Client: The target is a bacterial phage tail assembly protein: MEKITLEYPVEIDGQNYGELSMRRPVLRDMLIAEQKGGSDLKKESVTFSNLCEVTPEIIQALDMKDYKKLQAVYSGFLS

The starting nanobody is: QVQLVESGGGLVQAGGSLRLSCAASRSYILIKNMGWYRQAPGKQRELVADISLDGSTNYADSVKGRFTIARDNAKNTAYLQMNSLKPEDTAVYYCNALIVTLIIRELWGQGTQVTVSS

Structure prediction before any mutation:
Amino acid sequence: MEKITLEYPVEIDGQNYGELSMRRPVLRDMLIAEQKGGSDLKKESVTFSNLCEVTPEIIQALDMKDYKKLQAVYSGFLS
Amino acid sequence: QVQLVESGGGLVQAGGSLRLSCAASRSYILIKNMGWYRQAPGKQRELVADISLDGSTNYADSVKGRFTIARDNAKNTAYLQMNSLKPEDTAVYYCNALIVTLIIRELWGQGTQVTVSS
């Protein structure tokens, strides 16, 4: 798991999120994303919610600066 | 539908300078690497310079000390400052980027002519 500290914490249903942790993806994660369909951005954001074990609502509420941190962590897993 | 938008080429006299720019058309994507390759007539396309997400740079020996690559991650834009230009720098310069969605994909710009006259 890799930790991501949020510069702009998210509050959903009274719960405050200041940090996320992302697990490494496996091929099954990619297959699930392809079966769900939708835009590339939608597939990516849903995949991140699964990898971080949070609801998609949390990912959707992230500041784009923090969302790009998730993208960077994810990219590192693929290197 | 992400595209690389290139600018900054043209005609310049030997010893002069040019600055190339390459911007991704979408701000939400992550770009691992950006850089330029060049191809002169009758030659193979060769790497000129690239820059990784963490700022690490790589230069062809023929341009070291004369060219500088930089990136602005907020704008998804790379810049190539080309100083002390020589006629042998004449080529089409192609922007290249490795973008990340769920997989890594390679993108190429359309190419920018740089002509250095003596």

Consultant: Every structure and binding effect we discuss is a computed prediction, not a measurement.

Client: Numbering sequentially along each chain, the binder's Leu30, in CDR1, rests against target Gln71 and Ala72. Is it true that L30H would leave predicted binding unaffected?

Consultant: No, binding is predicted to rise, so this becomes the baseline. His30 keeps both contacts and adds packing and a hydrogen bond with target Ser75, probably because its ring is both flat and polar. In the binder's CDR3, Thr101 now touches target Asp40, and Arg105 forms a salt bridge with it.

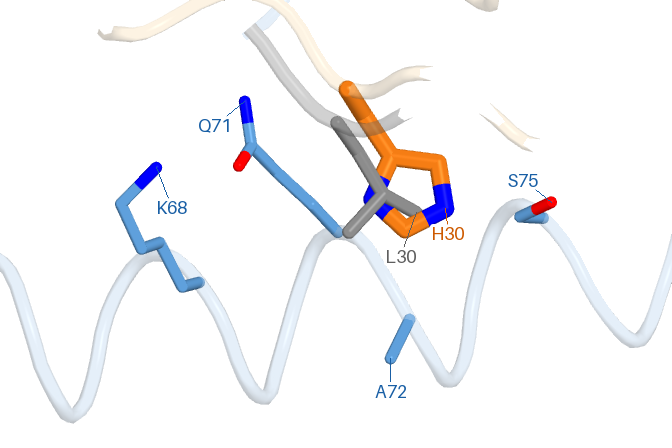
L30H beside target Lys68, Gln71, Ala72 and Ser75, with the old side chain gray, the new one orange and the target's residues blue. Dashes in these pictures mark polar contacts in a single prediction; the text follows the consensus of the predictions, so the two can differ.

Client: Binder Tyr28 lies against target Leu41, its backbone hydrogen-bonded to Gln71, while Thr101 touches Asp40. How would you characterise the impact of Y28F with T101V on the bound state?

Consultant: The modelled bound state is essentially unaltered, and the baseline stays. Phe28 and Val101 make the same contacts, suggesting that neither lost hydroxyl contributes much.

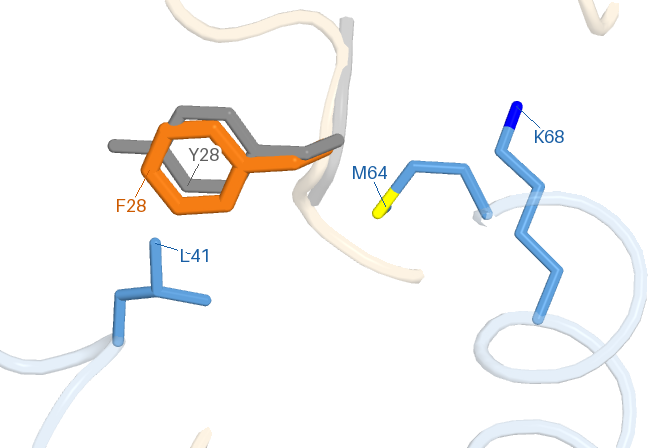
Y28F near target Leu41, Met64 and Lys68.

Client: Binder Lys32 hydrogen-bonds to target Ser75 and Ser79, and Val100 sits against Tyr74. Can I order K32T with V100M without worrying about losing predicted binding?

Consultant: No, binding likely drops. Met100 spreads onto target Ser75 and Leu78, but binder Ile104 loses Leu78, and Thr32 only grazes Ser75. Threonine may be too short to reach the serines, though either substitution could be responsible.

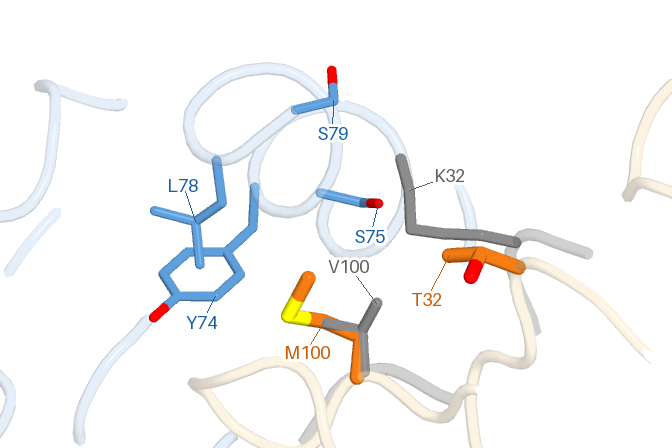
V100M and K32T with target Tyr74, Ser75, Leu78 and Ser79.

Client: Binder His30 covers target Gln71, Ala72 and Ser75, hydrogen-bonding to the last. Could you give me your verdict on H30K: a help, a hindrance, or neither?

Consultant: A large predicted hindrance. No reliable bound arrangement emerges, so contacts cannot explain it. Perhaps a flexible, charged chain is a poor substitute for a compact ring against this helix.

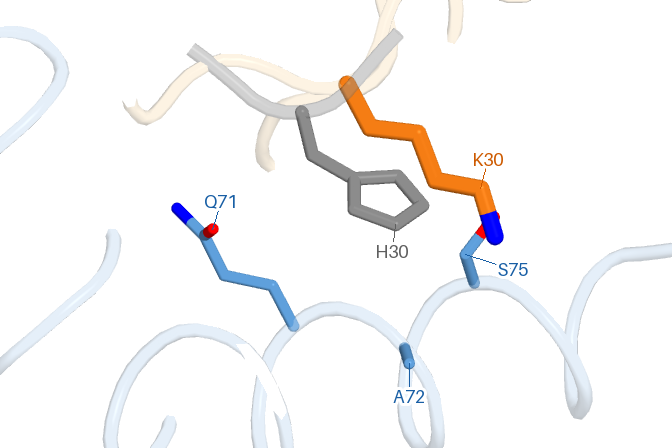
H30K beside target Gln71, Ala72 and Ser75.

Client: Binder Tyr28 still contacts target Leu41 and Gln71, and Thr101 contacts Asp40. Could you say whether, after Y28W with T101I, the binder is expected to attach better?

Consultant: Yes, it is predicted to attach better, and both substitutions enter the baseline. Trp28 keeps the old contacts and extends to target Asp40, which Ile101 also touches. Binder Leu102 trades target Ala33 for Glu44. Larger side chains plausibly cover this patch more fully, but I cannot divide the credit.

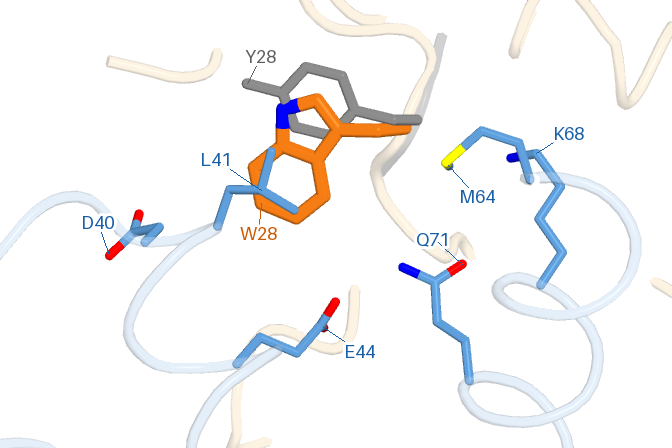
Y28W among target Asp40, Leu41, Glu44, Met64, Lys68 and Gln71.

Client: Binder Ile104 leans on target Leu78, and Arg105 pairs with Asp40. Does the I104R, R105Y variant retain less predicted affinity than the baseline?

Consultant: Yes, it is predicted to retain far less. Arg104 hydrogen-bonds to the backbone of target Leu78, but Tyr105 finds no lasting partner. Losing the salt bridge is a plausible cause, since tyrosine cannot complement aspartate's charge.

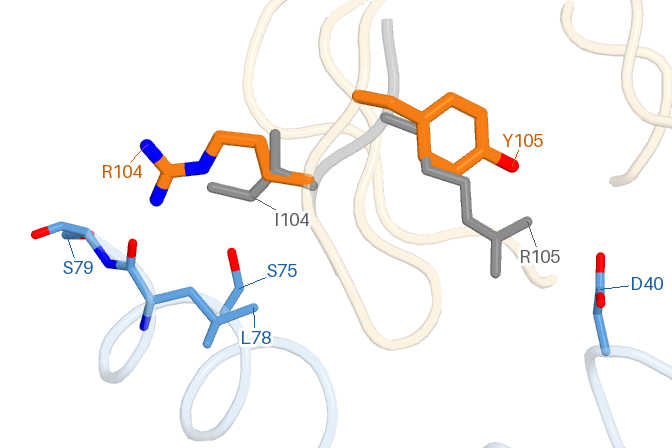
I104R and R105Y with target Asp40, Ser75, Leu78 and Ser79.

Client: Binder His30 has its hydrogen bond to target Ser75, while Ile103 only brushes Leu78. Is it true that H30L with I103W would leave predicted binding unaffected?

Consultant: No, predicted binding drops. Trp103 reaches target Met30, but Leu30 keeps only Gln71 and Ala72. Giving up Ser75 probably matters, in line with the earlier gain from histidine, although tryptophan's effect is not isolated.

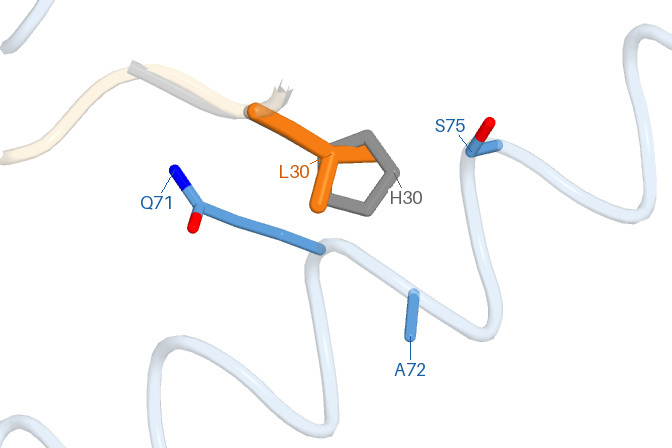
H30L beside target Gln71, Ala72 and Ser75.

Client: Binder Trp28 spans target Asp40 and Leu41, and Lys32 now hydrogen-bonds just to Ser79. How would you characterise the impact of W28F with K32T?

Consultant: The modelled bound state is strongly destabilised. Phe28 keeps target Leu41 and the backbone bond to Gln71 but misses Asp40, while Thr32 scarcely meets Ser75. Both smaller side chains seem to fall short of their partners.

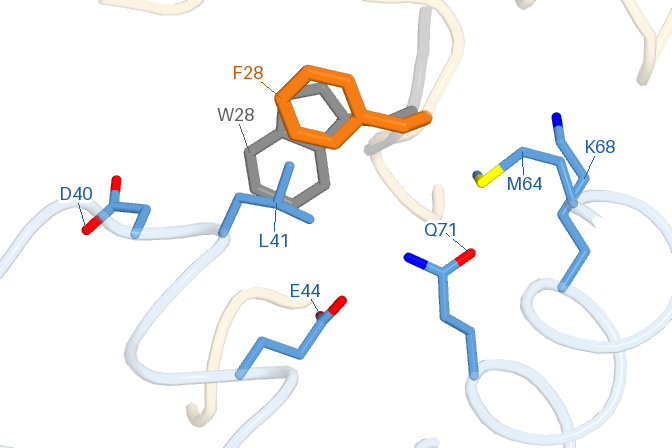
W28F among target Asp40, Leu41, Glu44, Met64, Lys68 and Gln71.

Client: Binder His30 sits on target Gln71, Ala72 and Ser75, and Ile101 on Asp40. Can I order H30K with I101N without worrying about losing predicted binding?

Consultant: No, binding likely drops sharply. Asn101 still touches target Asp40 and adds a hydrogen bond to its backbone, but Lys30 loses Ala72 and the bond to Ser75. Lysine fared badly on its own, making it the likelier cause.

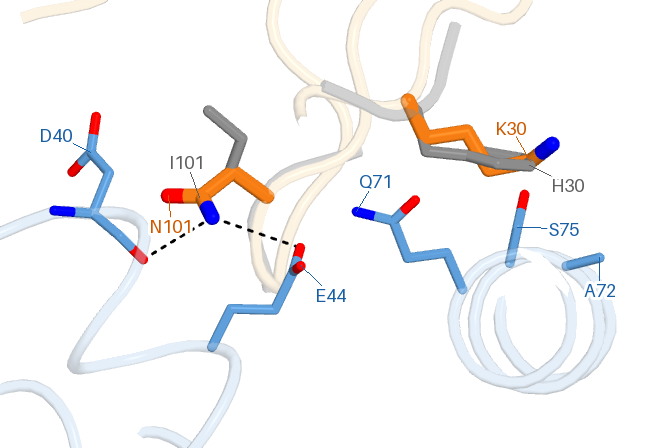
H30K and I101N with target Asp40, Glu44, Gln71, Ala72 and Ser75.

Client: Binder Lys32 donates a hydrogen bond to target Ser79. What is your verdict on K32A: a help, a hindrance, or neither?

Consultant: A predicted hindrance. Ala32 loses that bond and hardly reaches target Ser75. As the only substitution, it suggests that this position benefits from a polar group with enough reach to meet a serine.

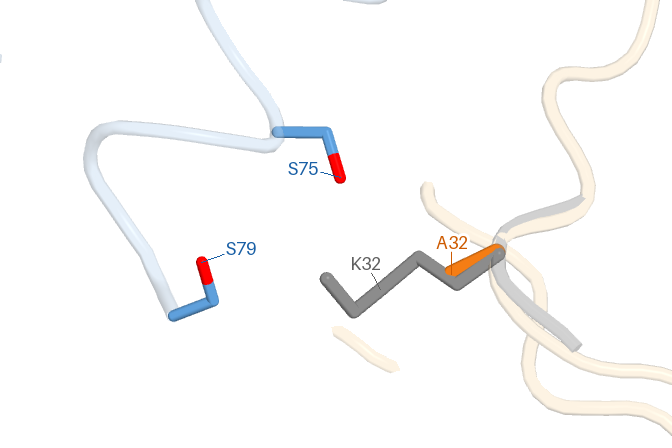
K32A near target Ser75 and Ser79.

Client: Binder Leu102 nestles against target Lys43, Glu44 and Thr47, its backbone bonded to Tyr74, and Ile103 skims Leu78. After L102Y with I103M, is the binder expected to attach better?

Consultant: No, it is predicted to attach far less well. Tyr102 leaves target Thr47 but gains many contacts, including hydrogen bonds to Glu34 and the Met30 backbone; Met103 holds nothing steadily. Meanwhile, binder Ser27 and Trp28 lose their backbone bonds to target Lys68 and Gln71. The bulky ring may shift the binder at CDR1's expense.

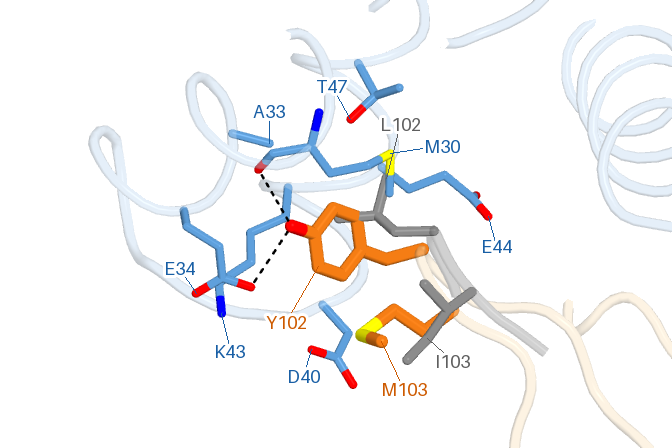
L102Y and I103M with target Met30, Ala33, Glu34, Asp40, Lys43, Glu44 and Thr47.

Client: Binder Val100 rests on target Tyr74. Does the V100L variant retain less predicted affinity than the baseline?

Consultant: No, it is predicted to retain about the same, and valine stays. Leu100 adds target Ser75 and Leu78, but binder His30 loses its Ser75 hydrogen bond and Ile104 loses Leu78. The gains and losses appear to cancel.

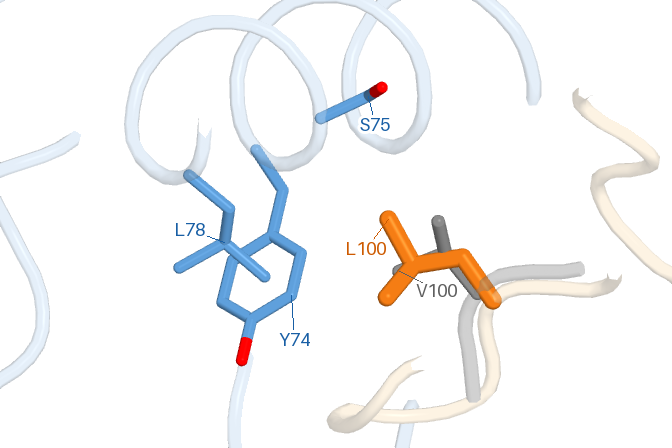
V100L beside target Tyr74, Ser75 and Leu78.

Client: Binder Leu102 lies against target Lys43, Glu44 and Thr47, and Ile104 against Leu78. Is it true that L102N with I104R would leave predicted binding unaffected?

Consultant: No, predicted binding falls steeply. Asn102 hydrogen-bonds to target Thr47 and keeps the backbone bond to Tyr74, but leucine's packing disappears. Arg104 merely grazes Leu78 and Ser79. A polar bond probably cannot replace that nonpolar fit, though both substitutions may contribute.

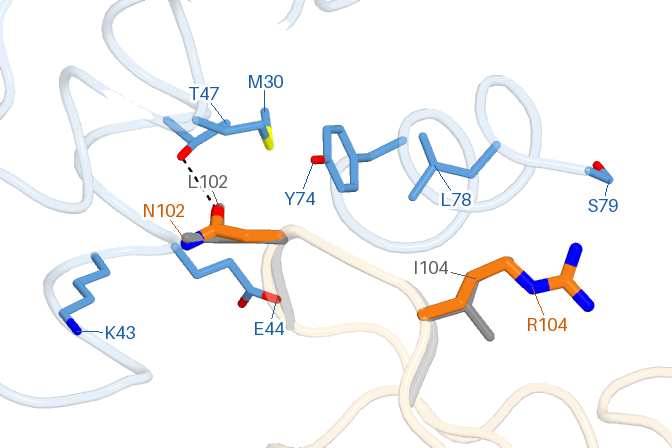
L102N and I104R with target Met30, Lys43, Glu44, Thr47, Tyr74, Leu78 and Ser79.

Client: Binder Ser27 hydrogen-bonds through its backbone to target Lys68. How would you characterise the impact of S27V?

Consultant: The modelled bound state is practically unaltered, so serine stays. Val27 makes the same bond, which presumably depends little on the side chain.

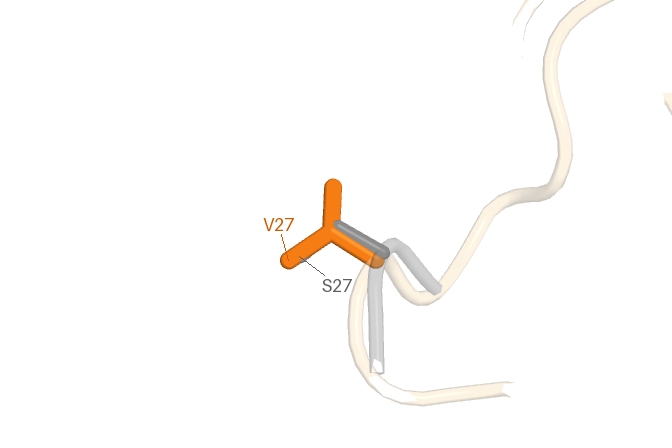
S27V, with no target residue close enough to be drawn.

Client: Binder Val100 contacts target Tyr74, and Ile104 contacts Leu78. Can I order V100Y with I104M without worrying about losing predicted binding?

Consultant: No, binding likely drops a long way. Tyr100 leaves target Tyr74 for Ser75 and Leu78, Met104 has no stable contact, and binder His30 no longer packs against Ser75. The large ring may crowd out its neighbours.

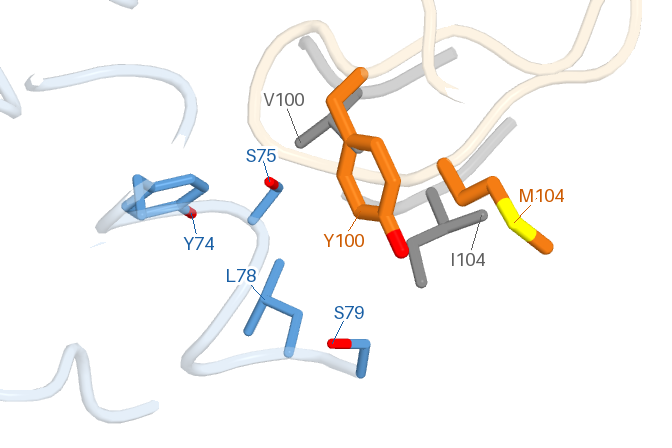
V100Y and I104M with target Tyr74, Ser75, Leu78 and Ser79.

Client: Binder Lys32 bonds to target Ser79, and Ile104 leans on Leu78. What is your verdict on K32E with I104R: a help, a hindrance, or neither?

Consultant: A predicted help, and both join the baseline. Glu32 hydrogen-bonds to target Ser75, while binder His30 gives up its own bond there. Arg104 lies against Leu78 and bonds to the backbones of Ser75 and Leu78, plausibly capping the helix end, where carbonyls are free. Arg104 also appeared in two poorer designs, so its value may depend on Glu32, or on keeping Leu102 and Arg105.

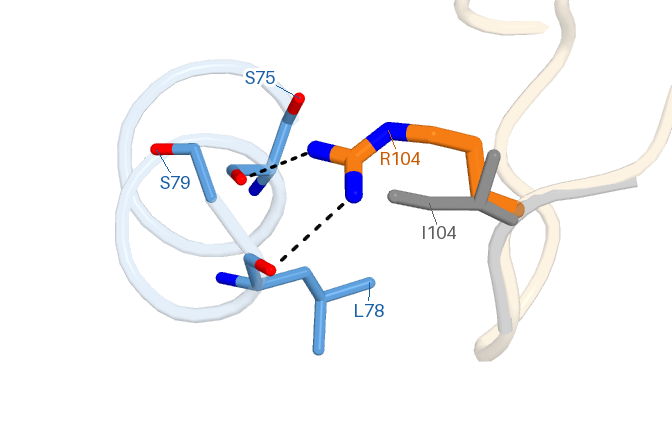
I104R beside target Ser75, Leu78 and Ser79.

Client: Binder Trp28 covers target Asp40 and Leu41, and Val100 meets Tyr74. After W28E with V100N, is the binder expected to attach better?

Consultant: No, it is predicted to attach much less well, although binder Arg104 gains a bond to target Ser79. Glu28 keeps Leu41 and Gln71 but loses Asp40, whose charge may repel it. Asn100 makes only glancing contacts. Both substitutions remove nonpolar surface, which probably hurts.

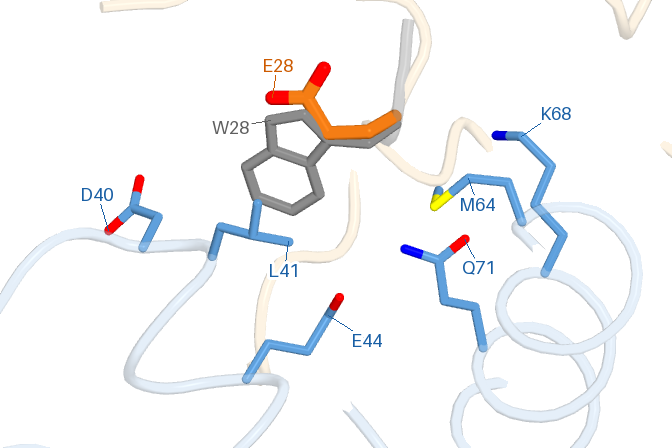
W28E among target Asp40, Leu41, Glu44, Met64, Lys68 and Gln71.

Client: Binder Val100 remains against target Tyr74. Does the V100P variant retain less predicted affinity than the baseline?

Consultant: Yes, it is predicted to retain far less. Pro100 touches target Ser75 instead. Binder Leu102 slips from target Glu44 and Thr47 toward Glu34, and Arg104 loses its bond to the Ser75 backbone. Proline's constrained backbone probably reshapes CDR3.

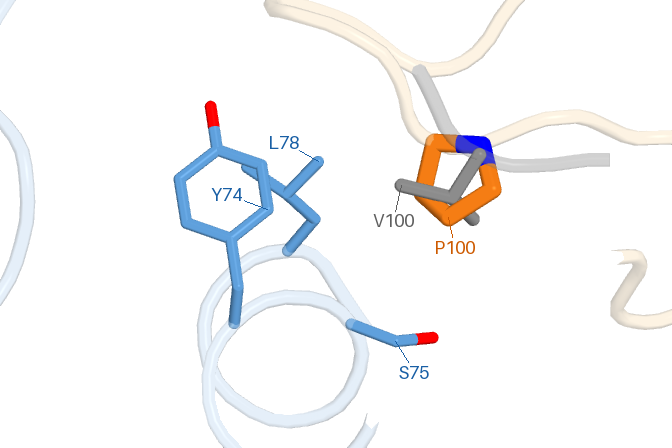
V100P beside target Tyr74, Ser75 and Leu78.

Client: Which design is best overall?

Consultant: The baseline carrying Y28W, L30H, K32E, T101I and I104R. It is predicted to bind far better than the starting nanobody, with moderate confidence in the modelled interface.

Its sequence is: QVQLVESGGGLVQAGGSLRLSCAASRSWIHIENMGWYRQAPGKQRELVADISLDGSTNYADSVKGRFTIARDNAKNTAYLQMNSLKPEDTAVYYCNALIVILIRRELWGQGTQVTVSS

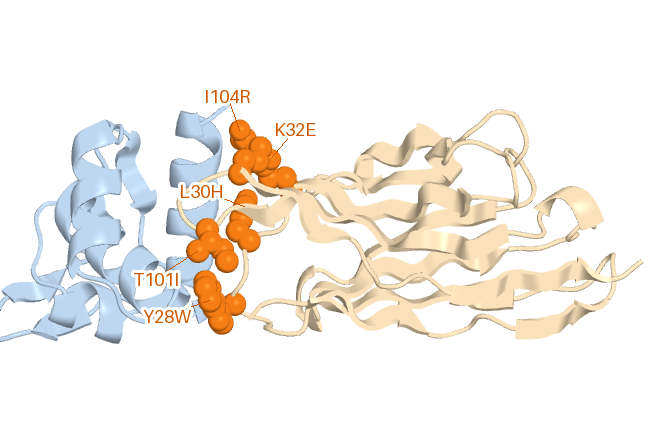
The final complex, with the target pale blue, the binder pale orange and the side chains that differ from the start as orange spheres.

Client: What does this target want from a binder?

Consultant: The predictions favor CDR1 and CDR3 together gripping the target's helices around Asp40 to Thr47 and Lys68 to Leu78. In CDR1, they favor a broad aromatic at 28 over target Asp40 and Leu41, histidine at 30 against Gln71, Ala72 and Ser75, and a polar side chain at 32 long enough to reach a serine. Position 27 contributes its backbone and tolerates valine.

In CDR3, they favor valine or leucine at 100 against target Tyr74, isoleucine at 101 by Asp40, and leucine at 102 against Lys43, Glu44 and Thr47. Arginine suits 105, opposite Asp40, and also 104, at the helix end, when Glu32 accompanies it. Several of these preferences rest on paired substitutions and are less certain.

The clearest things to avoid are lysine at 30, alanine at 32 and proline at 100. Designs with tyrosine or asparagine at 100 or 102 also fare badly, and extra contacts bring no predicted gain when they displace existing ones.